The starting design is a 68-residue minibinder that lies against an ASCH domain-containing protein from an unclassified Cellulomonas, making most of its contacts through its second and third helices.

Target: MSETVDDGELSRFWAAAQGHEGLGSFDVVMGETPSGAVPPPAWSFGDSPQLADELLAHVLSGAKTATSTALWEFEAGGEELPEVGSAAILLDGGGHPRAFIRTTSVRVVPFGEVDEEFAAAEGEGDGSLAAWRTSHEEYFRRRAADDGGQPFSEDLPVVLEEFELRYPDASTR

Starting binder: DLFSYFYLLTREARLALFREAKERFGYNRMRSWLRKRLKRLIEEAKNPEEKKLYEEMYKDFEEVFKER

All structures here are computed, and every effect on binding is a prediction drawn from them, not a measurement.

The binder's second helix follows a target loop from Thr33 to Val38. At its end, binder Phe25 packs against the target's Trp14, Pro39, Pro40 and Ala87, and forms a backbone hydrogen bond with that alanine. The third helix lays Met30 and Trp33 on the target's Pro41, while its Arg29, Arg31, Lys36 and Arg37 pair with target carboxylates. Each mutant is built on the best design so far, the incumbent, and compared with it. All mutations are in the binder.

The first mutant combines Ala16 to Leu, Leu17 to Phe, Phe25 to Leu and Arg31 to Leu, and is predicted to impair binding severely. The binder adopts a different pose. Leu25 lies against the target's Asp47, away from the phenylalanine's nonpolar site, and the other new residues make no lasting contact. Position 17 thus loses its packing on the target loop, and position 31 its salt bridge to target Glu80. No single mutation can be blamed, and the starting design stays.

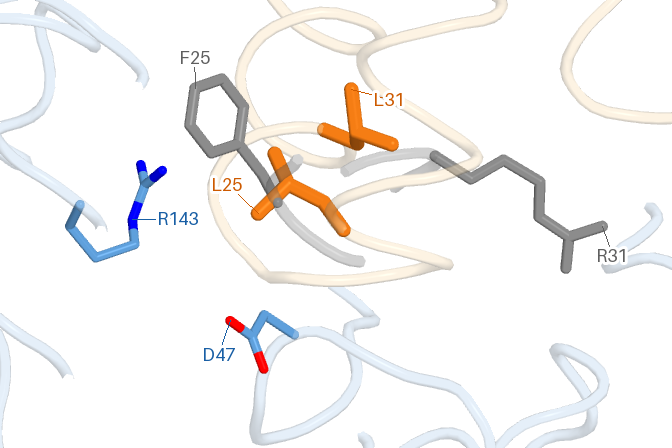
Phe25 to Leu and Arg31 to Leu with target Asp47 and Arg143, the old binder laid onto the new pose, showing old side chains in gray, new ones in orange and target residues in blue. Here and below, any dashes link polar atoms that lie close in one sampled model; a bond that most other predictions lack is treated as absent in the text.

Phe25 to Met, made alone, is predicted to be strongly deleterious. The model can no longer place the binder with confidence. Methionine is hydrophobic but flexible, and probably cannot replace a flat, rigid ring among the target's tryptophan and prolines.

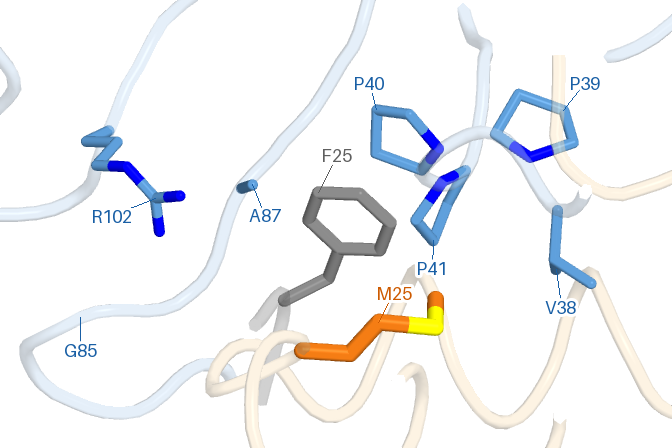
Phe25 to Met, overlaid on the earlier pose, with target Pro39, Pro40 and Ala87.

Tyr5 to Gly together with Tyr27 to Arg is predicted to improve binding. Position 5 has no steady contact in either form, and position 27 keeps its backbone hydrogen bond to target Glu83. Binder Asn28 gains a hydrogen bond to that glutamate and Trp33 gains packing on target Pro39, while Leu17 leaves target Ala37 and Arg68 loses its salt bridge to Glu83. An arginine plausibly suits this acidic loop, though its effect cannot be separated from the glycine's. Both mutations are carried forward.

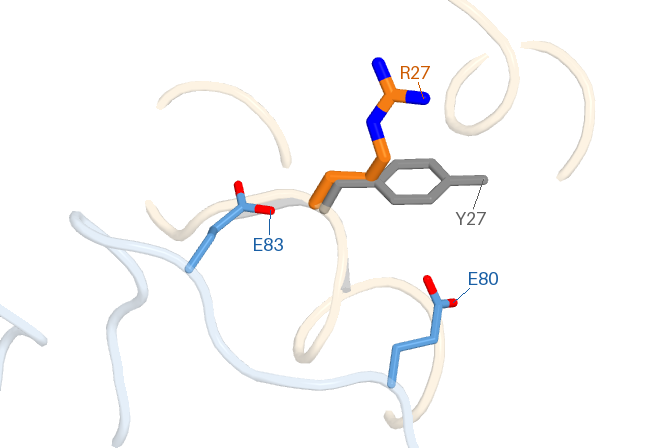
Tyr27 to Arg beside target Glu80 and Glu83.

On the new incumbent, Phe25 to Met is again expected to hurt badly. No reliable pose emerges, so the two adopted mutations evidently do not compensate for losing the ring.

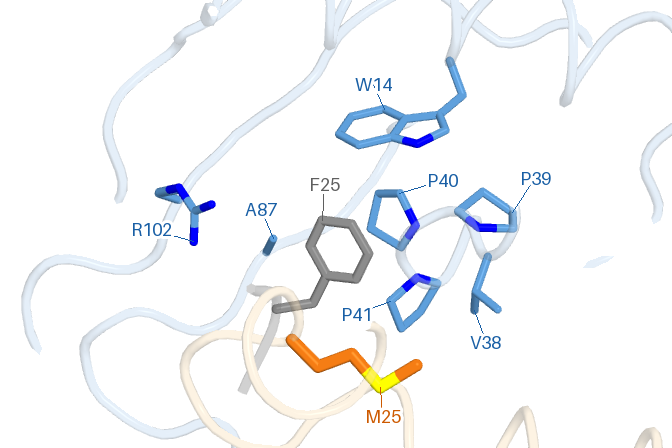
Phe25 to Met on the earlier pose, with target Trp14, Pro39, Pro40 and Ala87.

Arg29 to Phe is predicted to be highly deleterious. The arginine packs against the target's Trp43 and Pro82 and forms a salt bridge with its Glu161, whereas the mutant has no convincing placement. Phenylalanine offers a nonpolar surface but no charge, which suggests that packing alone is insufficient here.

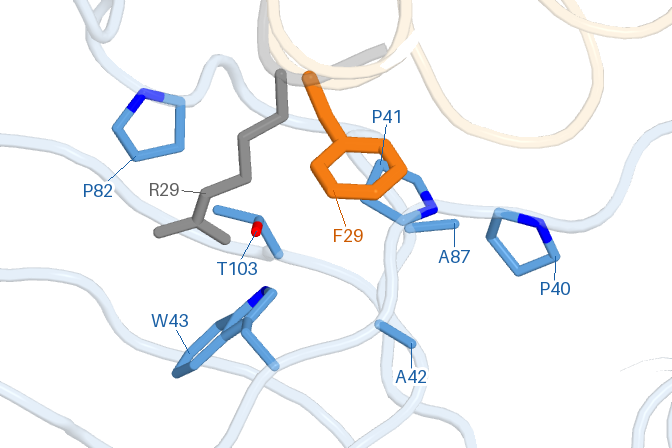
Arg29 to Phe, superimposed on the earlier pose, near target Trp43 and Pro82.

Tyr7 to His is predicted to be neutral. Neither side chain engages the target steadily. Binder Arg24 loses its hydrogen bond to the backbone of target Leu23 at no apparent cost, and the incumbent is retained.

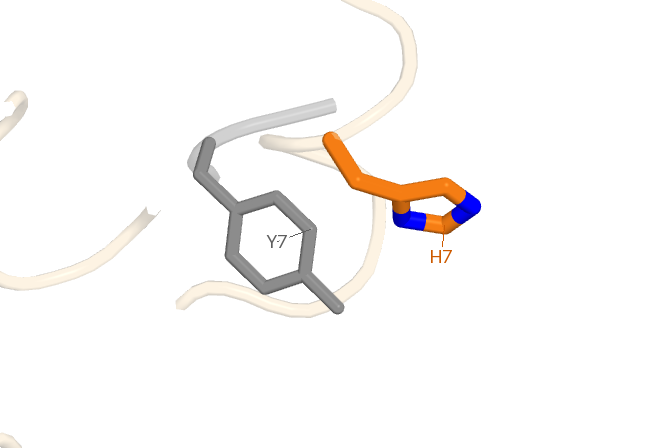
Tyr7 to His, the old binder laid onto the new pose, with no target residue near enough to draw.

Gly26 to Lys is expected to hurt binding greatly. The glycine only grazes target Glu83, and with lysine the pose becomes uncertain despite the complementary charge. Position 26 links the second and third helices, so the turn may need glycine's backbone freedom or lack room for a side chain.

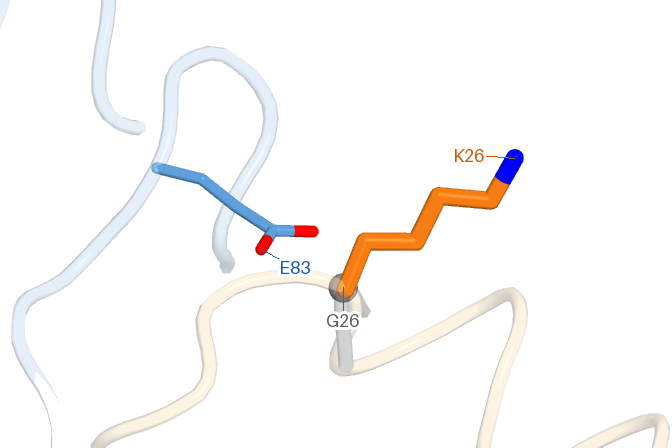
Gly26 to Lys, placed on the earlier pose, beside target Glu83.

The next mutant carries Glu20 to Arg, Ala21 to Gly, Arg24 to Tyr and Arg29 to Glu, and is predicted to impair binding sharply. It yields no dependable pose. In the incumbent, Glu20 hydrogen-bonds to target Ser35 and Gly36, Ala21 packs on target Val38, and the Arg24 backbone bonds to target Arg102. Glu29 would put a negative charge near target Glu161, a plausible liability, but the four effects are entangled.

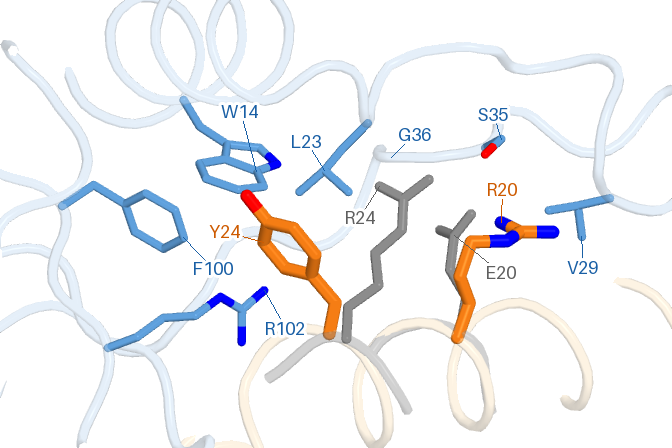
Arg24 to Tyr and Glu20 to Arg on the earlier pose, with target Leu23, Ser35, Gly36 and Arg102.

Arg35 to Tyr is predicted to be beneficial. The arginine merely brushes target Glu80, and the tyrosine has no persistent contact. Binder Leu17 regains target Ala37, while hydrogen bonds from Arg24 to target Leu23 and from Asn28 to target Glu83 disappear. These shifts do not clearly explain the gain. Tyr35 joins the incumbent.

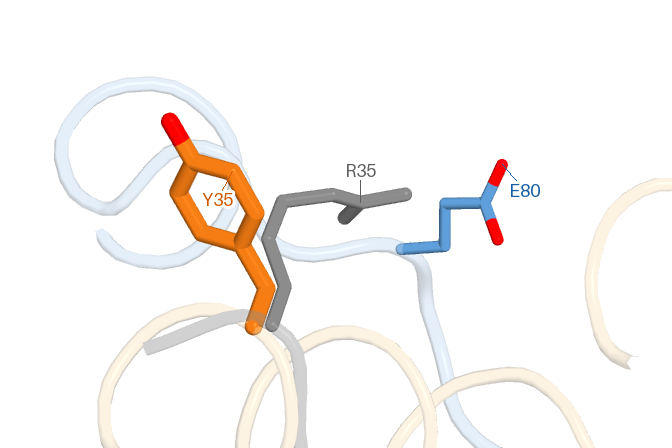
Arg35 to Tyr near target Glu80.

Combining Ala13 to Ser, Arg24 to Ile, Trp33 to Gln and Arg37 to Phe is predicted to be very deleterious. The binder's position is left unresolved. Ala13 scarcely meets target Thr33, and Arg24 bonds through its backbone to target Arg102. Trp33, however, covers the target's Glu3, Leu10 and Pro41, and Arg37 pairs with its Asp7. Losing that broad ring and that charge is a likely cause, although neither is tested alone.

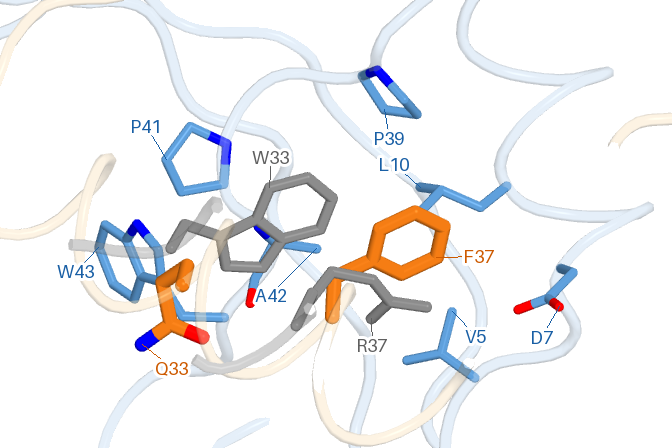
Trp33 to Gln and Arg37 to Phe, with target Asp7, Leu10, Pro39 and Pro41.

Asp1 to Ser with Phe25 to Met is expected to hurt considerably. Serine removes a negative charge that lies close to target Asp7, yet no credible pose results. Any relief of repulsion appears too small to offset the missing ring.

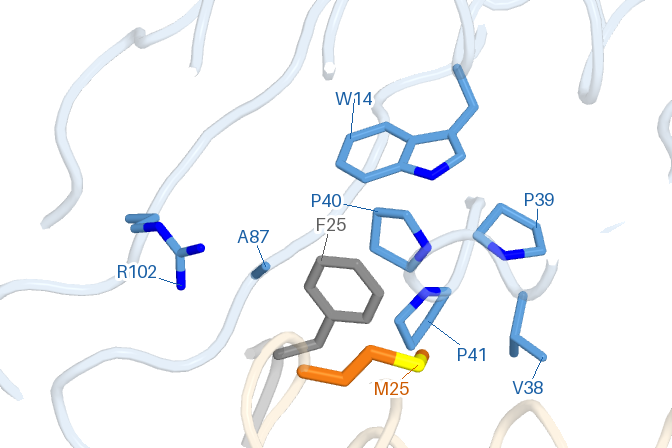
Phe25 to Met, overlaid on the earlier pose, among target Trp14, Val38, Pro39 and Pro40.

Phe25 to Met by itself, now in the Tyr35 background, is once more predicted to impair binding severely. The placement is again uncertain, consistent with a continuing need for the ring's packing.

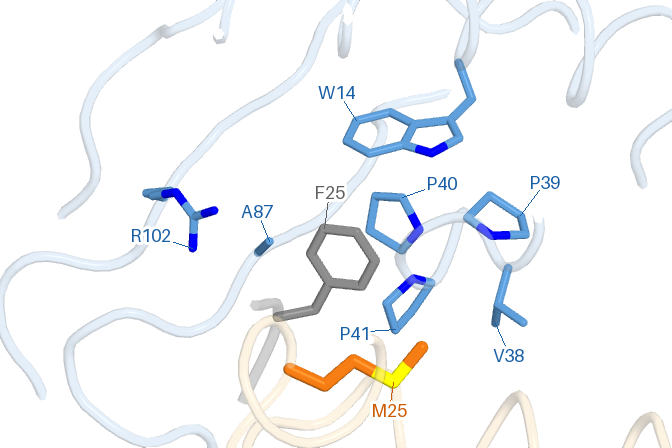
Phe25 to Met on the earlier pose, beside target Trp14, Pro40, Ala87 and Arg102.

Pairing Thr10 to Ser with Phe25 to Met is predicted to be strongly deleterious. Thr10 has no steady contact to lose, and the mutant lacks a settled pose, as with the methionine alone. The incumbent stands.

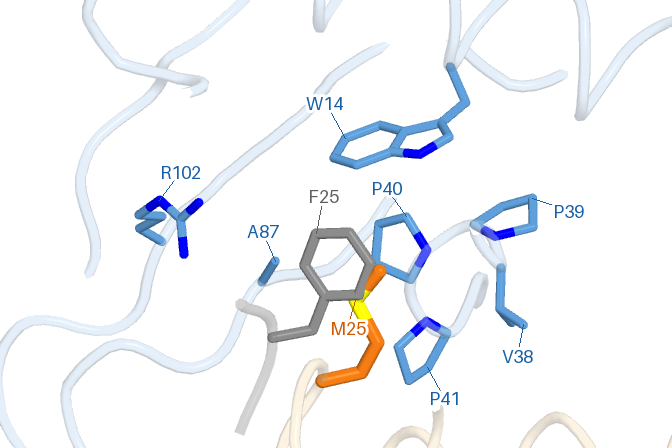
Phe25 to Met with target Trp14, Pro39, Pro40 and Ala87.

Arg11 to Lys, Leu17 to Val, Glu20 to Ser and Met57 to Val are together expected to help. Positions 11 and 57 make no steady contact before or after. Val17 gives up leucine's packing on target Thr33, Pro34 and Ala37 and only skims Val38, while Ser20 drops the hydrogen bonds to target Ser35 and Gly36. Binder Phe3 now packs on target Val38. Shorter side chains may let the binder settle differently, and removing a glutamate may suit an acidic target, but the credit belongs to the set. All four are kept.

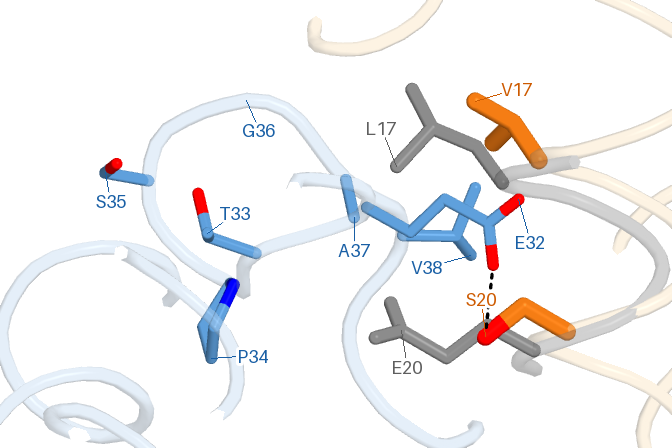
Leu17 to Val and Glu20 to Ser along the target loop from Glu32 to Val38.

Ala21 to Leu with Arg68 to Ala is predicted to impair binding. Leu21 packs on target Val38, which the alanine hardly reaches, and binder Val17 and Arg24 gain contacts with target Ser35. Ala68, though, cannot keep the arginine's salt bridge to target Glu80. The lost charge may outweigh the new packing, or leucine may fit poorly. The incumbent remains.

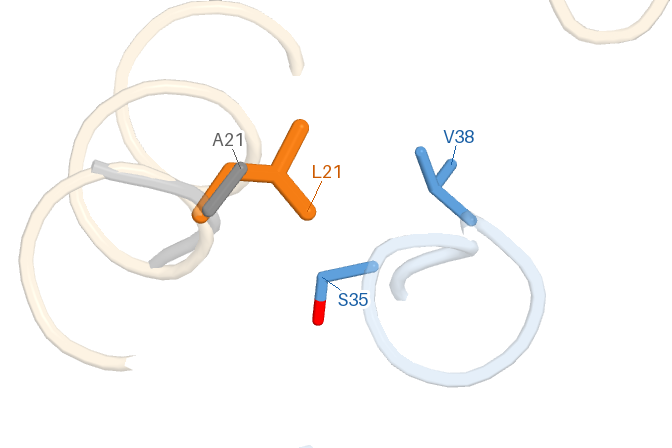
Ala21 to Leu near target Ser35 and Val38.

The best design overall therefore carries Gly5, Lys11, Val17, Ser20, Arg27, Tyr35 and Val57. It is predicted to bind far better than the start, and its interface is modeled with confidence.

Final binder: DLFSGFYLLTKEARLAVFRSAKERFGRNRMRSWLYKRLKRLIEEAKNPEEKKLYEEVYKDFEEVFKER

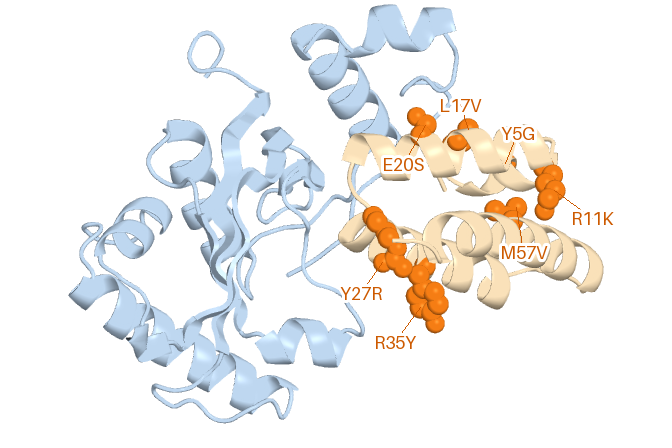
The final complex, with the target pale blue, the binder pale orange and side chains that differ from the start as orange spheres.

Against this target, the predictions favor aromatic packing bordered by positive charge. The best-supported binder residues are Phe25, against the target's Trp14, Pro39, Pro40 and Ala87; Gly26, in the turn; and Arg29, which both packs on target Trp43 and Pro82 and pairs with Glu161. Methionine, lysine and phenylalanine, respectively, are to be avoided at these positions.

With less direct support, the models favor a large aromatic side chain at binder position 33, over the target's Leu10, Pro39 and Pro41, and nonpolar contact from Phe3 to target Val38. Basic residues match the surrounding acids: in the final model binder Arg27, Arg31 and Arg68 pair with target Glu80, Lys36 with target Glu3 and Glu79, and Arg37 with target Asp7. Smaller side chains are tolerated at binder positions 17 and 20, and extra contacts along the target loop facing them are not worth seeking at the expense of the aromatic core or its salt bridges.